Side-chain swaps in a nanobody against a LytTr domain

The surface this nanobody covers is made mostly of beta strands, with a little adjoining loop, and it mixes aromatic and aliphatic side chains with charged ones. It belongs to a LytTr DNA-binding domain-containing protein from Sphingobacteriaceae. Nothing here is measured by experiment: the structures and the binding outcomes are all computed predictions.

Target sequence: MKIRKDMNALIIAQEISESRNQETMRGTENHIFIRDTNVIRRLKLDDILFAEAMGDYVKLHTQEKLYAIHTKLKTVEERLPSCSFLRIHRSYIVALNKIDTFQGGSLQIGSRFLPVSDTYKKILNVRMNIL

Starting nanobody sequence: QVQLVESGGGLVQTGDSLRLSCAASGRTSSIATLGWFRQAPGKERELVAAINWDGSGAYYADFAKGRFTISRDNAKNMLYLRMSSLKPEDTAVYYCAASKDLVISIKAGEYDYWGQGTQVTVSS

Structure prediction before any mutation:
């Protein structure tokens, strides 16, 4: 029991230090770590479609499954690389490379259509690299 | 708990118009998206149209564009689908559905509440 807890604390501390160093040095990290119930789980940034605020949780929608993490959407916005993710609504952050269409204030990712608040429309248009 | 009750279905002829209604009751303040699905015999439920309850957006399937109009009356907790220029291929059971999310999904499994359905039959 004690050895298991000591190893978990060491793993978490090492992962936090490594992630911070990589974020500072590279700025183009390809993964994050999330607390998924009792497990610290690596999640590839390329697997994240969008984040959704829901009460005290943020739901990370991925290709395979949904992860609910106990945090605020603002914290997720600060931790995801701004080169790849953009807040589009008080409740949503999207992966820019996952956007299929944008029309009439609605943004499509696969089978889902997300609202874009007026405040974010100009920034979204700039960030989408529209020809 | 939210209850959805559809009405307005029936037998009509090709080219006719029909308006479906959906009355929402219960904890309706939790609803963020309402929509209409349809299911023809032997087919999966498919999204016809959906609307965000706060007015932020709407969706129409390609087959519905130009023929169907979704609308809402938030004061009465009513959702409507006006269908015009009806075709035999529009024959289906039409379901009212609701979600707690502003995300409009074409997948039926992402909707939290469902009505019992109302039959629409379009004869040639």
């Amino acid at each position: 029991m004690k050895i298991r807890k000591d190893m978990n604390a060491l793993i978490i501390a090492q992962e936090i230090s490594e992630s911070r160093n990589q974020e500072t040095m590279r700025g183009t990290e390809n993964h994050i770590f999330i607390r998924d119930t009792n497990v610290i789980r690596r999640l590839k940034l390329d697997d994240i479609l969008f984040a959704e605020a829901m009460g005290d949780y943020v739901k990370l929608h991925t290709q395979e499954k949904l992860y609910a993490i106990h945090t605020k959407l603002k914290t997720v916005e600060e931790r995801l690389p701004s080169c790849s993710f953009l807040r589009i609504h008080r409740s949503y952050i999207v992966a820019l490379n996952k956007i299929d269409t944008f029309q009439g204030g609605s943004l499509q990712i696969g089978s889902r259509f997300l609202p874009v608040s007026d405040t974010y429309k100009k920034i979204l248009n700039v960030r989408m690299n529209i020809l | 708990q939210v209850q959805l009750v559809e009405s307005g279905g029936g037998l009509v002829q090709t080219g006719d118009s029909l308006r479906l209604s959906c009355a929402a009751s219960g904890r309706t303040s939790s609803i963020a998206t309402l929509g209409w699905f349809r299911q023809a015999p032997g087919k999966e439920r498919e999204l016809v149209a959906a609307i965000n309850w706060d007015g932020s957006g709407a969706y129409y399937a390609d087959f519905a564009k130009g023929r169907f109009t979704i609308s809402r009356d938030n004061a009465k907790n009513m959702l409507y689908l006006r269908m015009s220029s009806l075709k035999p291929e529009d024959t289906a059971v039409y379901y009212c559905a609701a979600s707690k999310d502003l995300v409009i999904s074409i997948k039926a499994g992402e909707y939290d509440y469902w009505g019992q359905g109302t039959q629409v039959t379009v004869s040639s």

Residues are numbered sequentially along each chain, not by an antibody scheme. At the start, most contacts come from the binder's third complementarity-determining loop, CDR3, which runs alongside target S111 to F113 and reaches target F50 and Y92. CDR2 also meets target F113. Each trial makes one swap in the reference, meaning the best design so far.

The first trial is S56->G in CDR2, predicted to make the nanobody a much poorer binder than the reference. Binder S56 only grazes target P115, yet with glycine the complex has no reliable pose. So light a contact does not explain the loss, though glycine may loosen the loop. Serine stays.

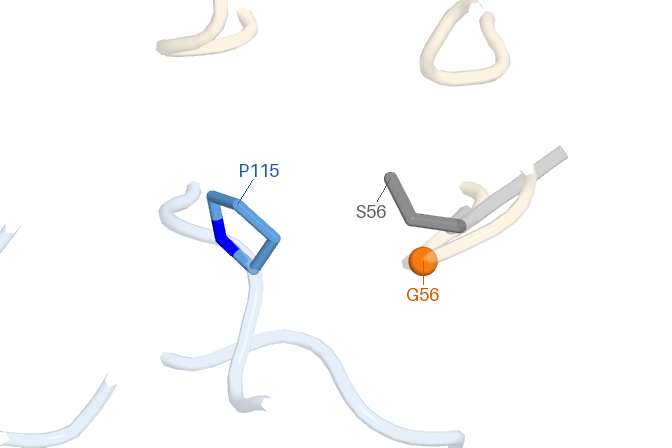
Binder S56->G near target P115, with the old side chain in gray, the new one in orange and the target in blue. Throughout, dashed lines are the polar contacts of just the one model drawn; the text counts only contacts that most of the models share.

One would expect the S105->F variant to bind far more weakly than the reference. Binder S105, in CDR3, lightly brushes target S111 and R112, and the variant cannot be placed with confidence. An aromatic ring may be too bulky where the two chains run so close, and the swap is dropped.

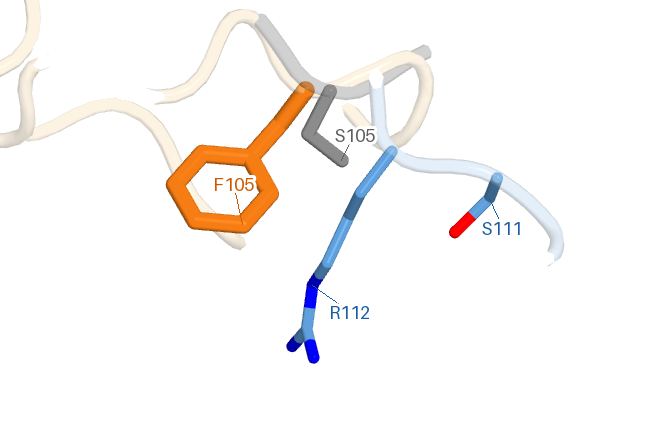
Binder S105->F beside target S111 and R112, with the variant laid onto the earlier design's pose.

According to the structural model, V103->P greatly decreases binding. Binder V103, in CDR3, nestles against target F50, Y92, R112 and L114, and its backbone hydrogen bonds to Y92. With proline, no dependable pose emerges. Proline lacks an amide hydrogen and restricts the backbone, either of which could upset this arrangement, so valine is kept.

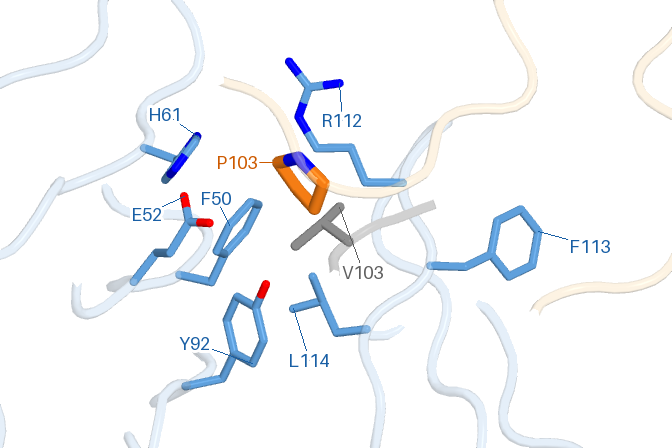
Binder V103->P among target residues including F50, Y92, R112 and L114.

It would seem that I106->D leaves predicted affinity much lower. Binder I106, in CDR3, rests against target S111, and their backbones share a hydrogen bond. The aspartate variant has no trustworthy pose, perhaps because a charged group is costly to shield from water where a hydrocarbon sat. The reference stands.

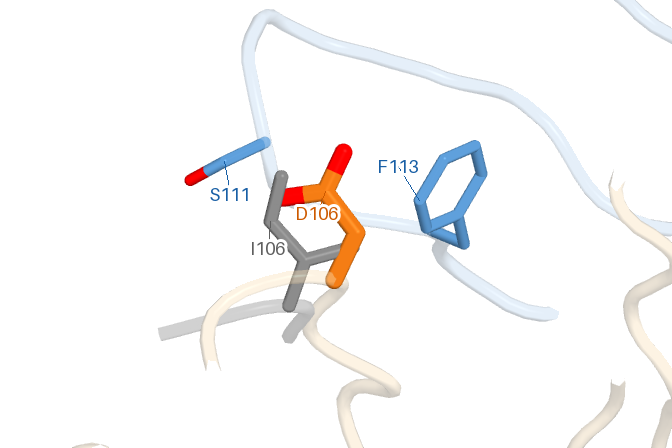
Binder I106->D with target S111 and F113.

Benchmarked against the reference, the G57->S variant ranks lower for predicted binding. Binder G57, in CDR2, makes only glancing contact with target S106, and serine leaves the pose uncertain. The site may lack room for a side chain or need a backbone shape that glycine allows. Glycine remains.

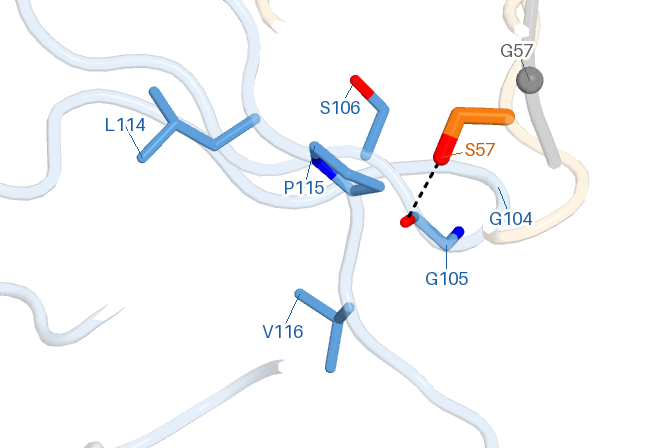
Binder G57->S near target G104 to S106 and L114 to V116.

The I104->V variant's modelled binding falls far short of the reference. Binder I104, in CDR3, pairs with target F113 through a hydrogen bond between backbones. Valine could in principle make the same bond, yet it yields no reliable pose, so the contacts do not explain why one carbon matters so much. Isoleucine is retained.

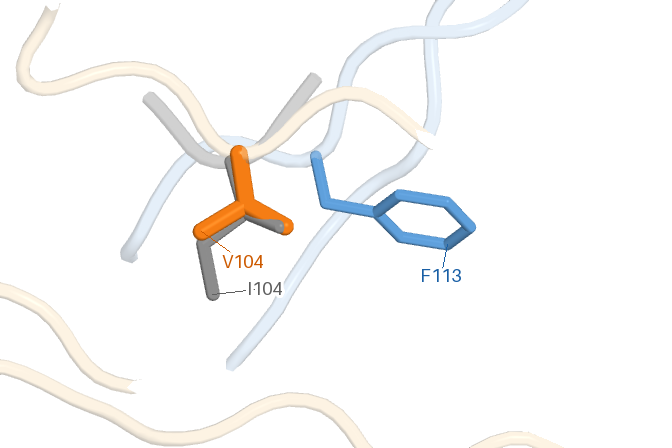
Binder I104->V next to target F113.

Relative to the reference, Y59->H is predicted to make a much better binder. In this CDR2 position, tyrosine and histidine both lie against target F113. Elsewhere, binder D101 comes to rest on target E52 and the backbone of binder L102 gains a hydrogen bond to target Y92, while binder V103 loses its packing with target L114. The smaller ring may let CDR3 settle differently. This variant becomes the reference.

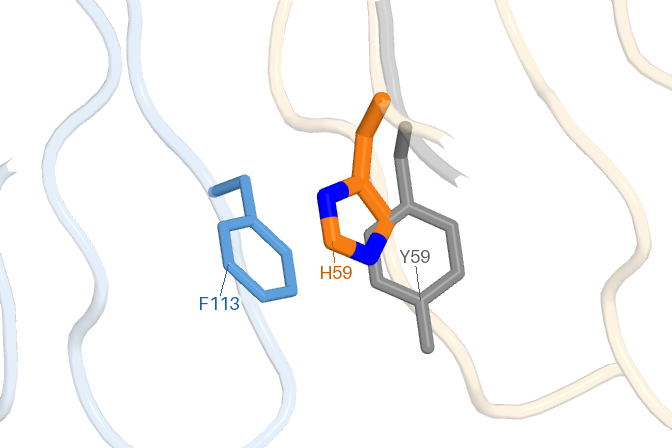
Binder Y59->H next to target F113.

With E110->D, one would expect much weaker binding than the reference offers. Binder E110, in CDR3, forms a salt bridge with target R112, and the variant has no convincing placement. Aspartate keeps the charge but is one methylene shorter, which suggests that reach matters. Glutamate stays.

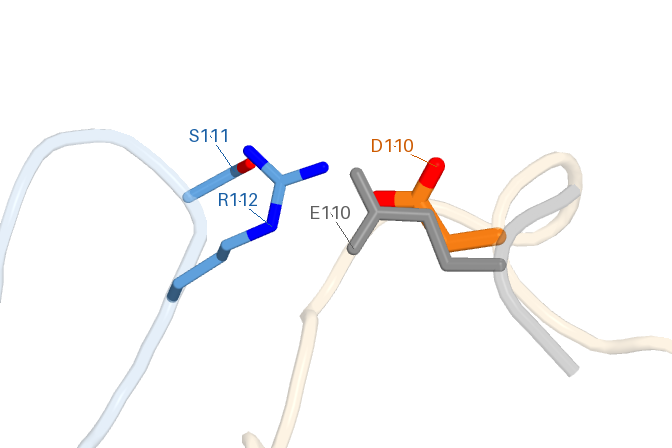
Binder E110->D with target S111 and R112.

At the same position, the model has E110->K sharply decreasing binding, again without a dependable pose. Lysine is long, but it would offer a positive charge to the positive target R112. The two swaps together suggest a need for both length and negative charge, and the reference keeps E110.

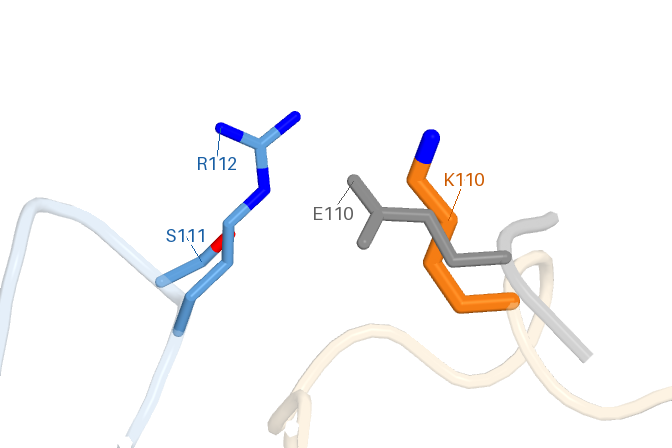
Binder E110->K with target S111 and R112.

V103->L appears to leave computed affinity far lower. In the reference, binder V103 sits against target F50, Y92 and R112, with its backbone bonded to Y92, whereas the leucine variant cannot be positioned reliably. Leucine is also hydrophobic, so its greater length or different branching is the likelier problem. The swap is set aside.

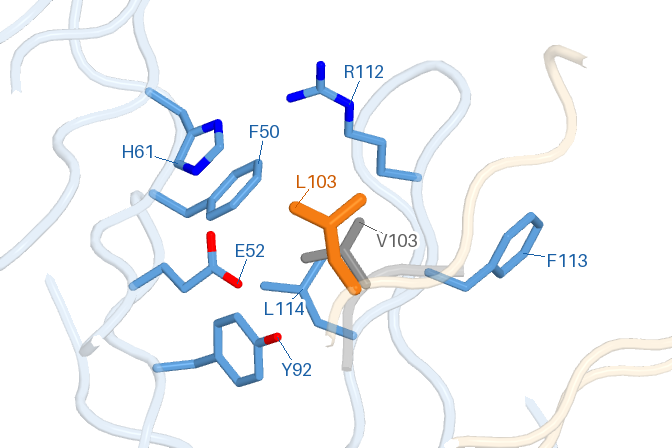
Binder V103->L among target residues including F50, Y92 and R112.

Set against the reference, the K107->Y variant ranks lower for predicted binding. This CDR3 residue leans on target S111 as either lysine or tyrosine, so the contacts do not account for the difference. Lysine is kept.

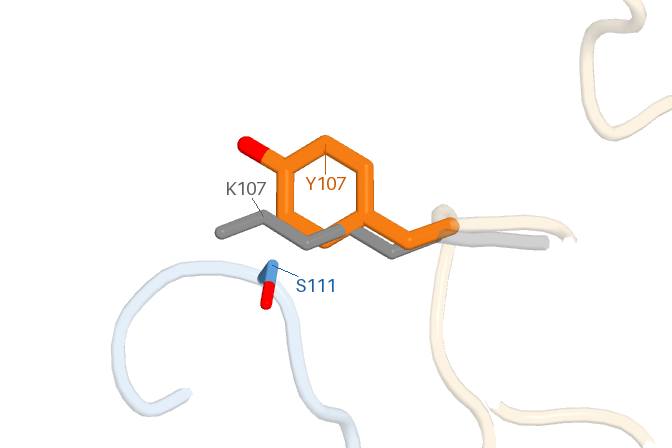
Binder K107->Y beside target S111.

The K100->R variant outperforms the reference in modelled binding. Both side chains are positive, and from this CDR3 position both just skim target M54, leaving no clear structural reason for the gain. The new reference carries R100 along with H59.

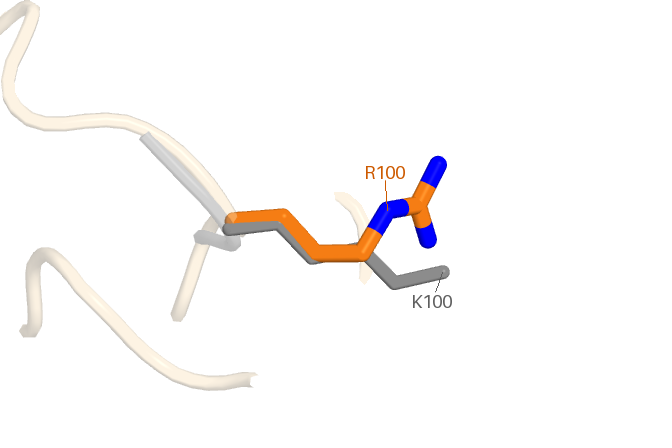
Binder K100->R, with no target residue close enough to be drawn.

V103->M makes the nanobody a much poorer predicted binder than this reference. Methionine keeps valine's contacts with target F50, Y92 and R112, adds H61 and L114, and makes a backbone hydrogen bond to Y92 that the current reference lacks. Binder I106 also gains contact with target F113, but binder L102 loses its backbone bond to target Y92. More contacts need not mean a better fit: like leucine, methionine may be too long for the loop to sit comfortably. Valine stays.

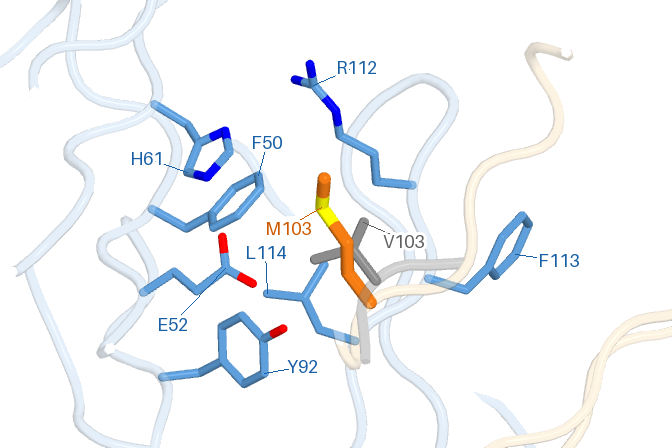
Binder V103->M among target residues including F50, H61, Y92, R112 and L114.

One would expect the I104->W variant to bind far less tightly than the reference. Tryptophan preserves the backbone bond with target F113 and adds packing against F113 and P115. Binder V103 and I106 gain contact with target L114 and F113, respectively. However, binder L102 gives up its packing against target Y92 and P115 while gaining a backbone bond to target E52, and binder D101 no longer rests on E52. The large ring seems to displace its neighbours. Since the smaller valine also fares badly, isoleucine may be about the size that fits, and it remains.

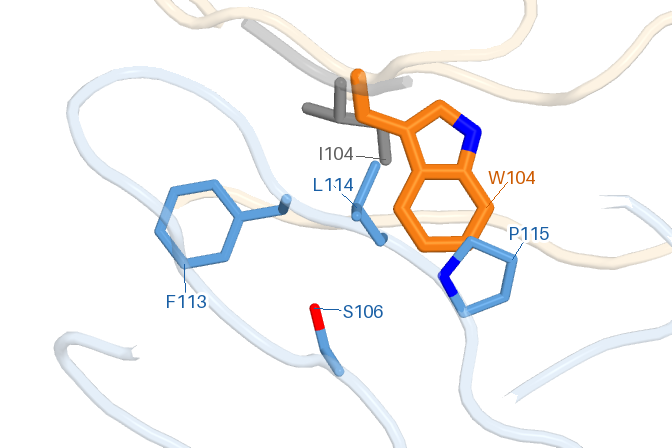
Binder I104->W with target S106, F113, L114 and P115.

According to the structural model, D101->S increases binding. Binder D101, in CDR3, presses against target E52, bringing two negative charges together. Serine instead hydrogen bonds to target E52 and Y92, and binder V103 recovers both its backbone bond to target Y92 and its contact with target L114. Trading repulsion for hydrogen bonds plausibly explains the gain. S101 joins H59 and R100 in the reference.

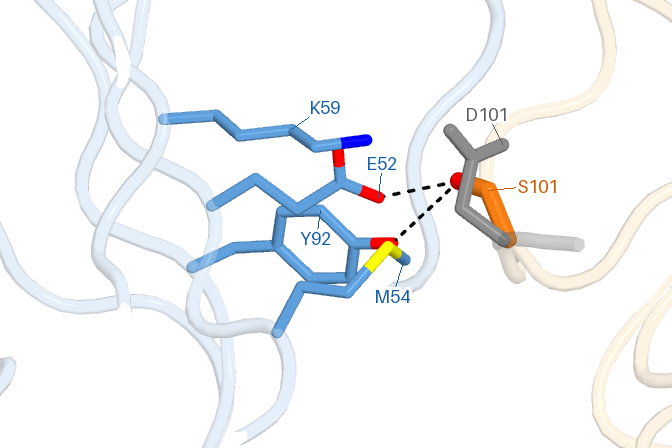
Binder D101->S with target E52, M54, K59 and Y92.

It would seem that S56->I leaves predicted affinity much lower. Where binder S56 brushes target P115, isoleucine lies against target Y57. The pose shifts, and binder V103 loses its backbone bond to target Y92. The new CDR2 contact may come at the expense of how CDR3 sits. With glycine also disfavored, serine is retained.

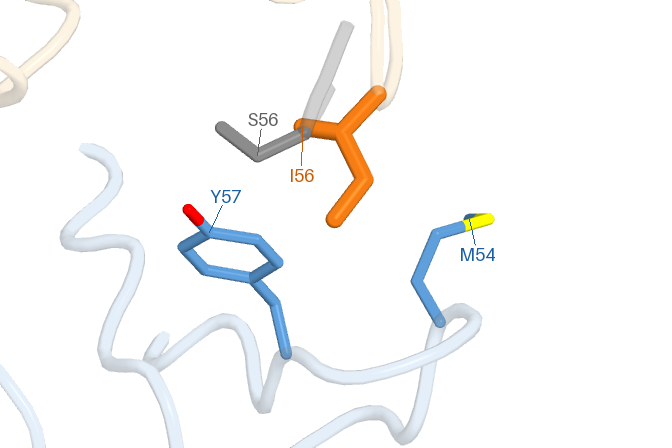
Binder S56->I near target M54 and Y57, with the old binder laid onto the new pose.

Benchmarked against the reference, the L102->T variant ranks far lower for computed binding. Binder L102, in CDR3, packs against target Y92 and P115 and bonds to Y92 through its backbone. Threonine still hydrogen bonds to Y92 but loses the packing, and binder S101 loses its own bond to that tyrosine. A short polar side chain probably cannot cover these two rings as leucine does, and the swap is dropped.

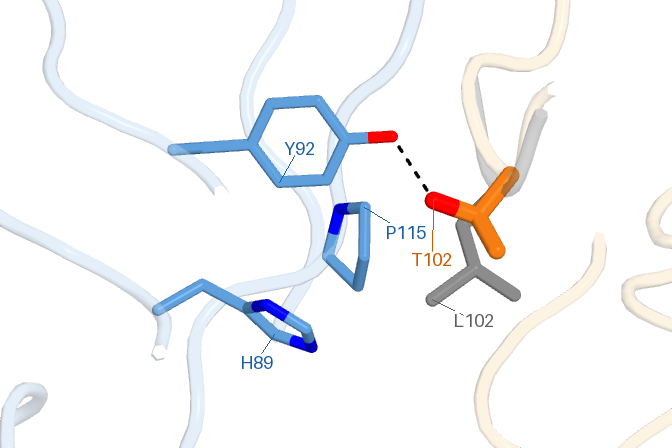
Binder L102->T with target H89, Y92 and P115.

The S101->M variant's predicted binding underperforms the reference by a wide margin. Methionine touches target E52 but makes neither of serine's hydrogen bonds to target E52 and Y92. Simply being uncharged therefore seems insufficient here, and serine stays.

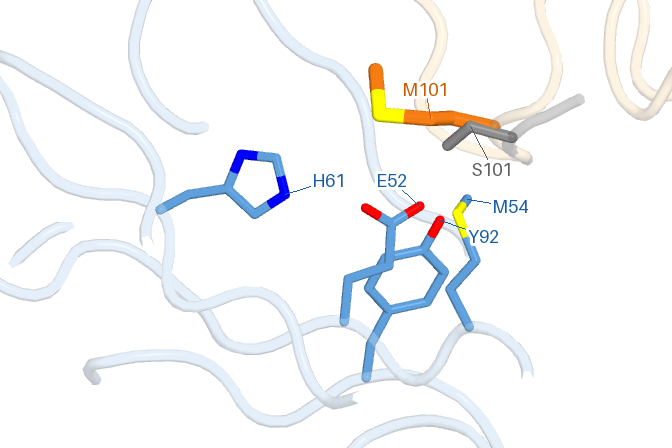
Binder S101->M with target E52, M54, H61 and Y92.

The best design overall is Y59->H + K100->R + D101->S. It is predicted to bind far better than the starting nanobody, and its interface is modelled with confidence.

Final nanobody sequence: QVQLVESGGGLVQTGDSLRLSCAASGRTSSIATLGWFRQAPGKERELVAAINWDGSGAHYADFAKGRFTISRDNAKNMLYLRMSSLKPEDTAVYYCAASRSLVISIKAGEYDYWGQGTQVTVSS

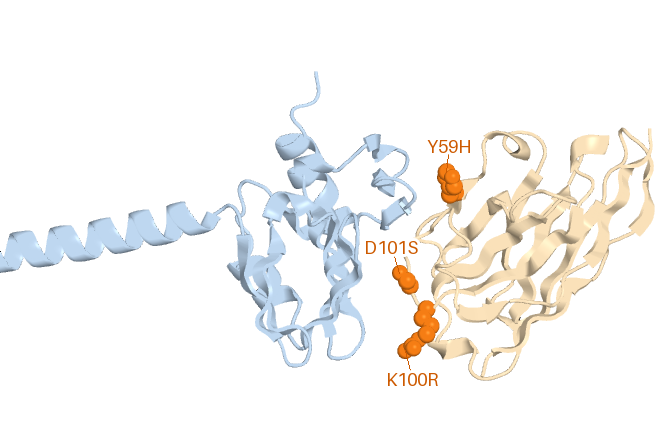
The whole final complex, with the target in pale blue, the binder in pale orange and the side chains from Y59->H + K100->R + D101->S as orange spheres.

Against this target, the predictions favor an interface carried by CDR3. Binder I104 and I106 pair backbone to backbone with target F113 and S111, binder L102 covers target Y92 and P115, and the compact binder V103 fits against target F50, Y92, R112 and L114. Around this hydrophobic core, they favor a small, neutral hydrogen-bonding side chain at binder 101, facing target E52, and a glutamate at binder 110 that reaches target R112. Histidine is preferred to tyrosine at binder 59, against target F113, and binder R100 and K107 are preferred for reasons the contacts leave open.

The predictions argue against placing like charges beside target E52 or R112, resizing binder V103 or I104, putting proline at binder 103, or making binder L102 or I106 polar. They also favor leaving binder S56, G57 and S105 as they are, since even a residue that hardly meets the target can be costly to change.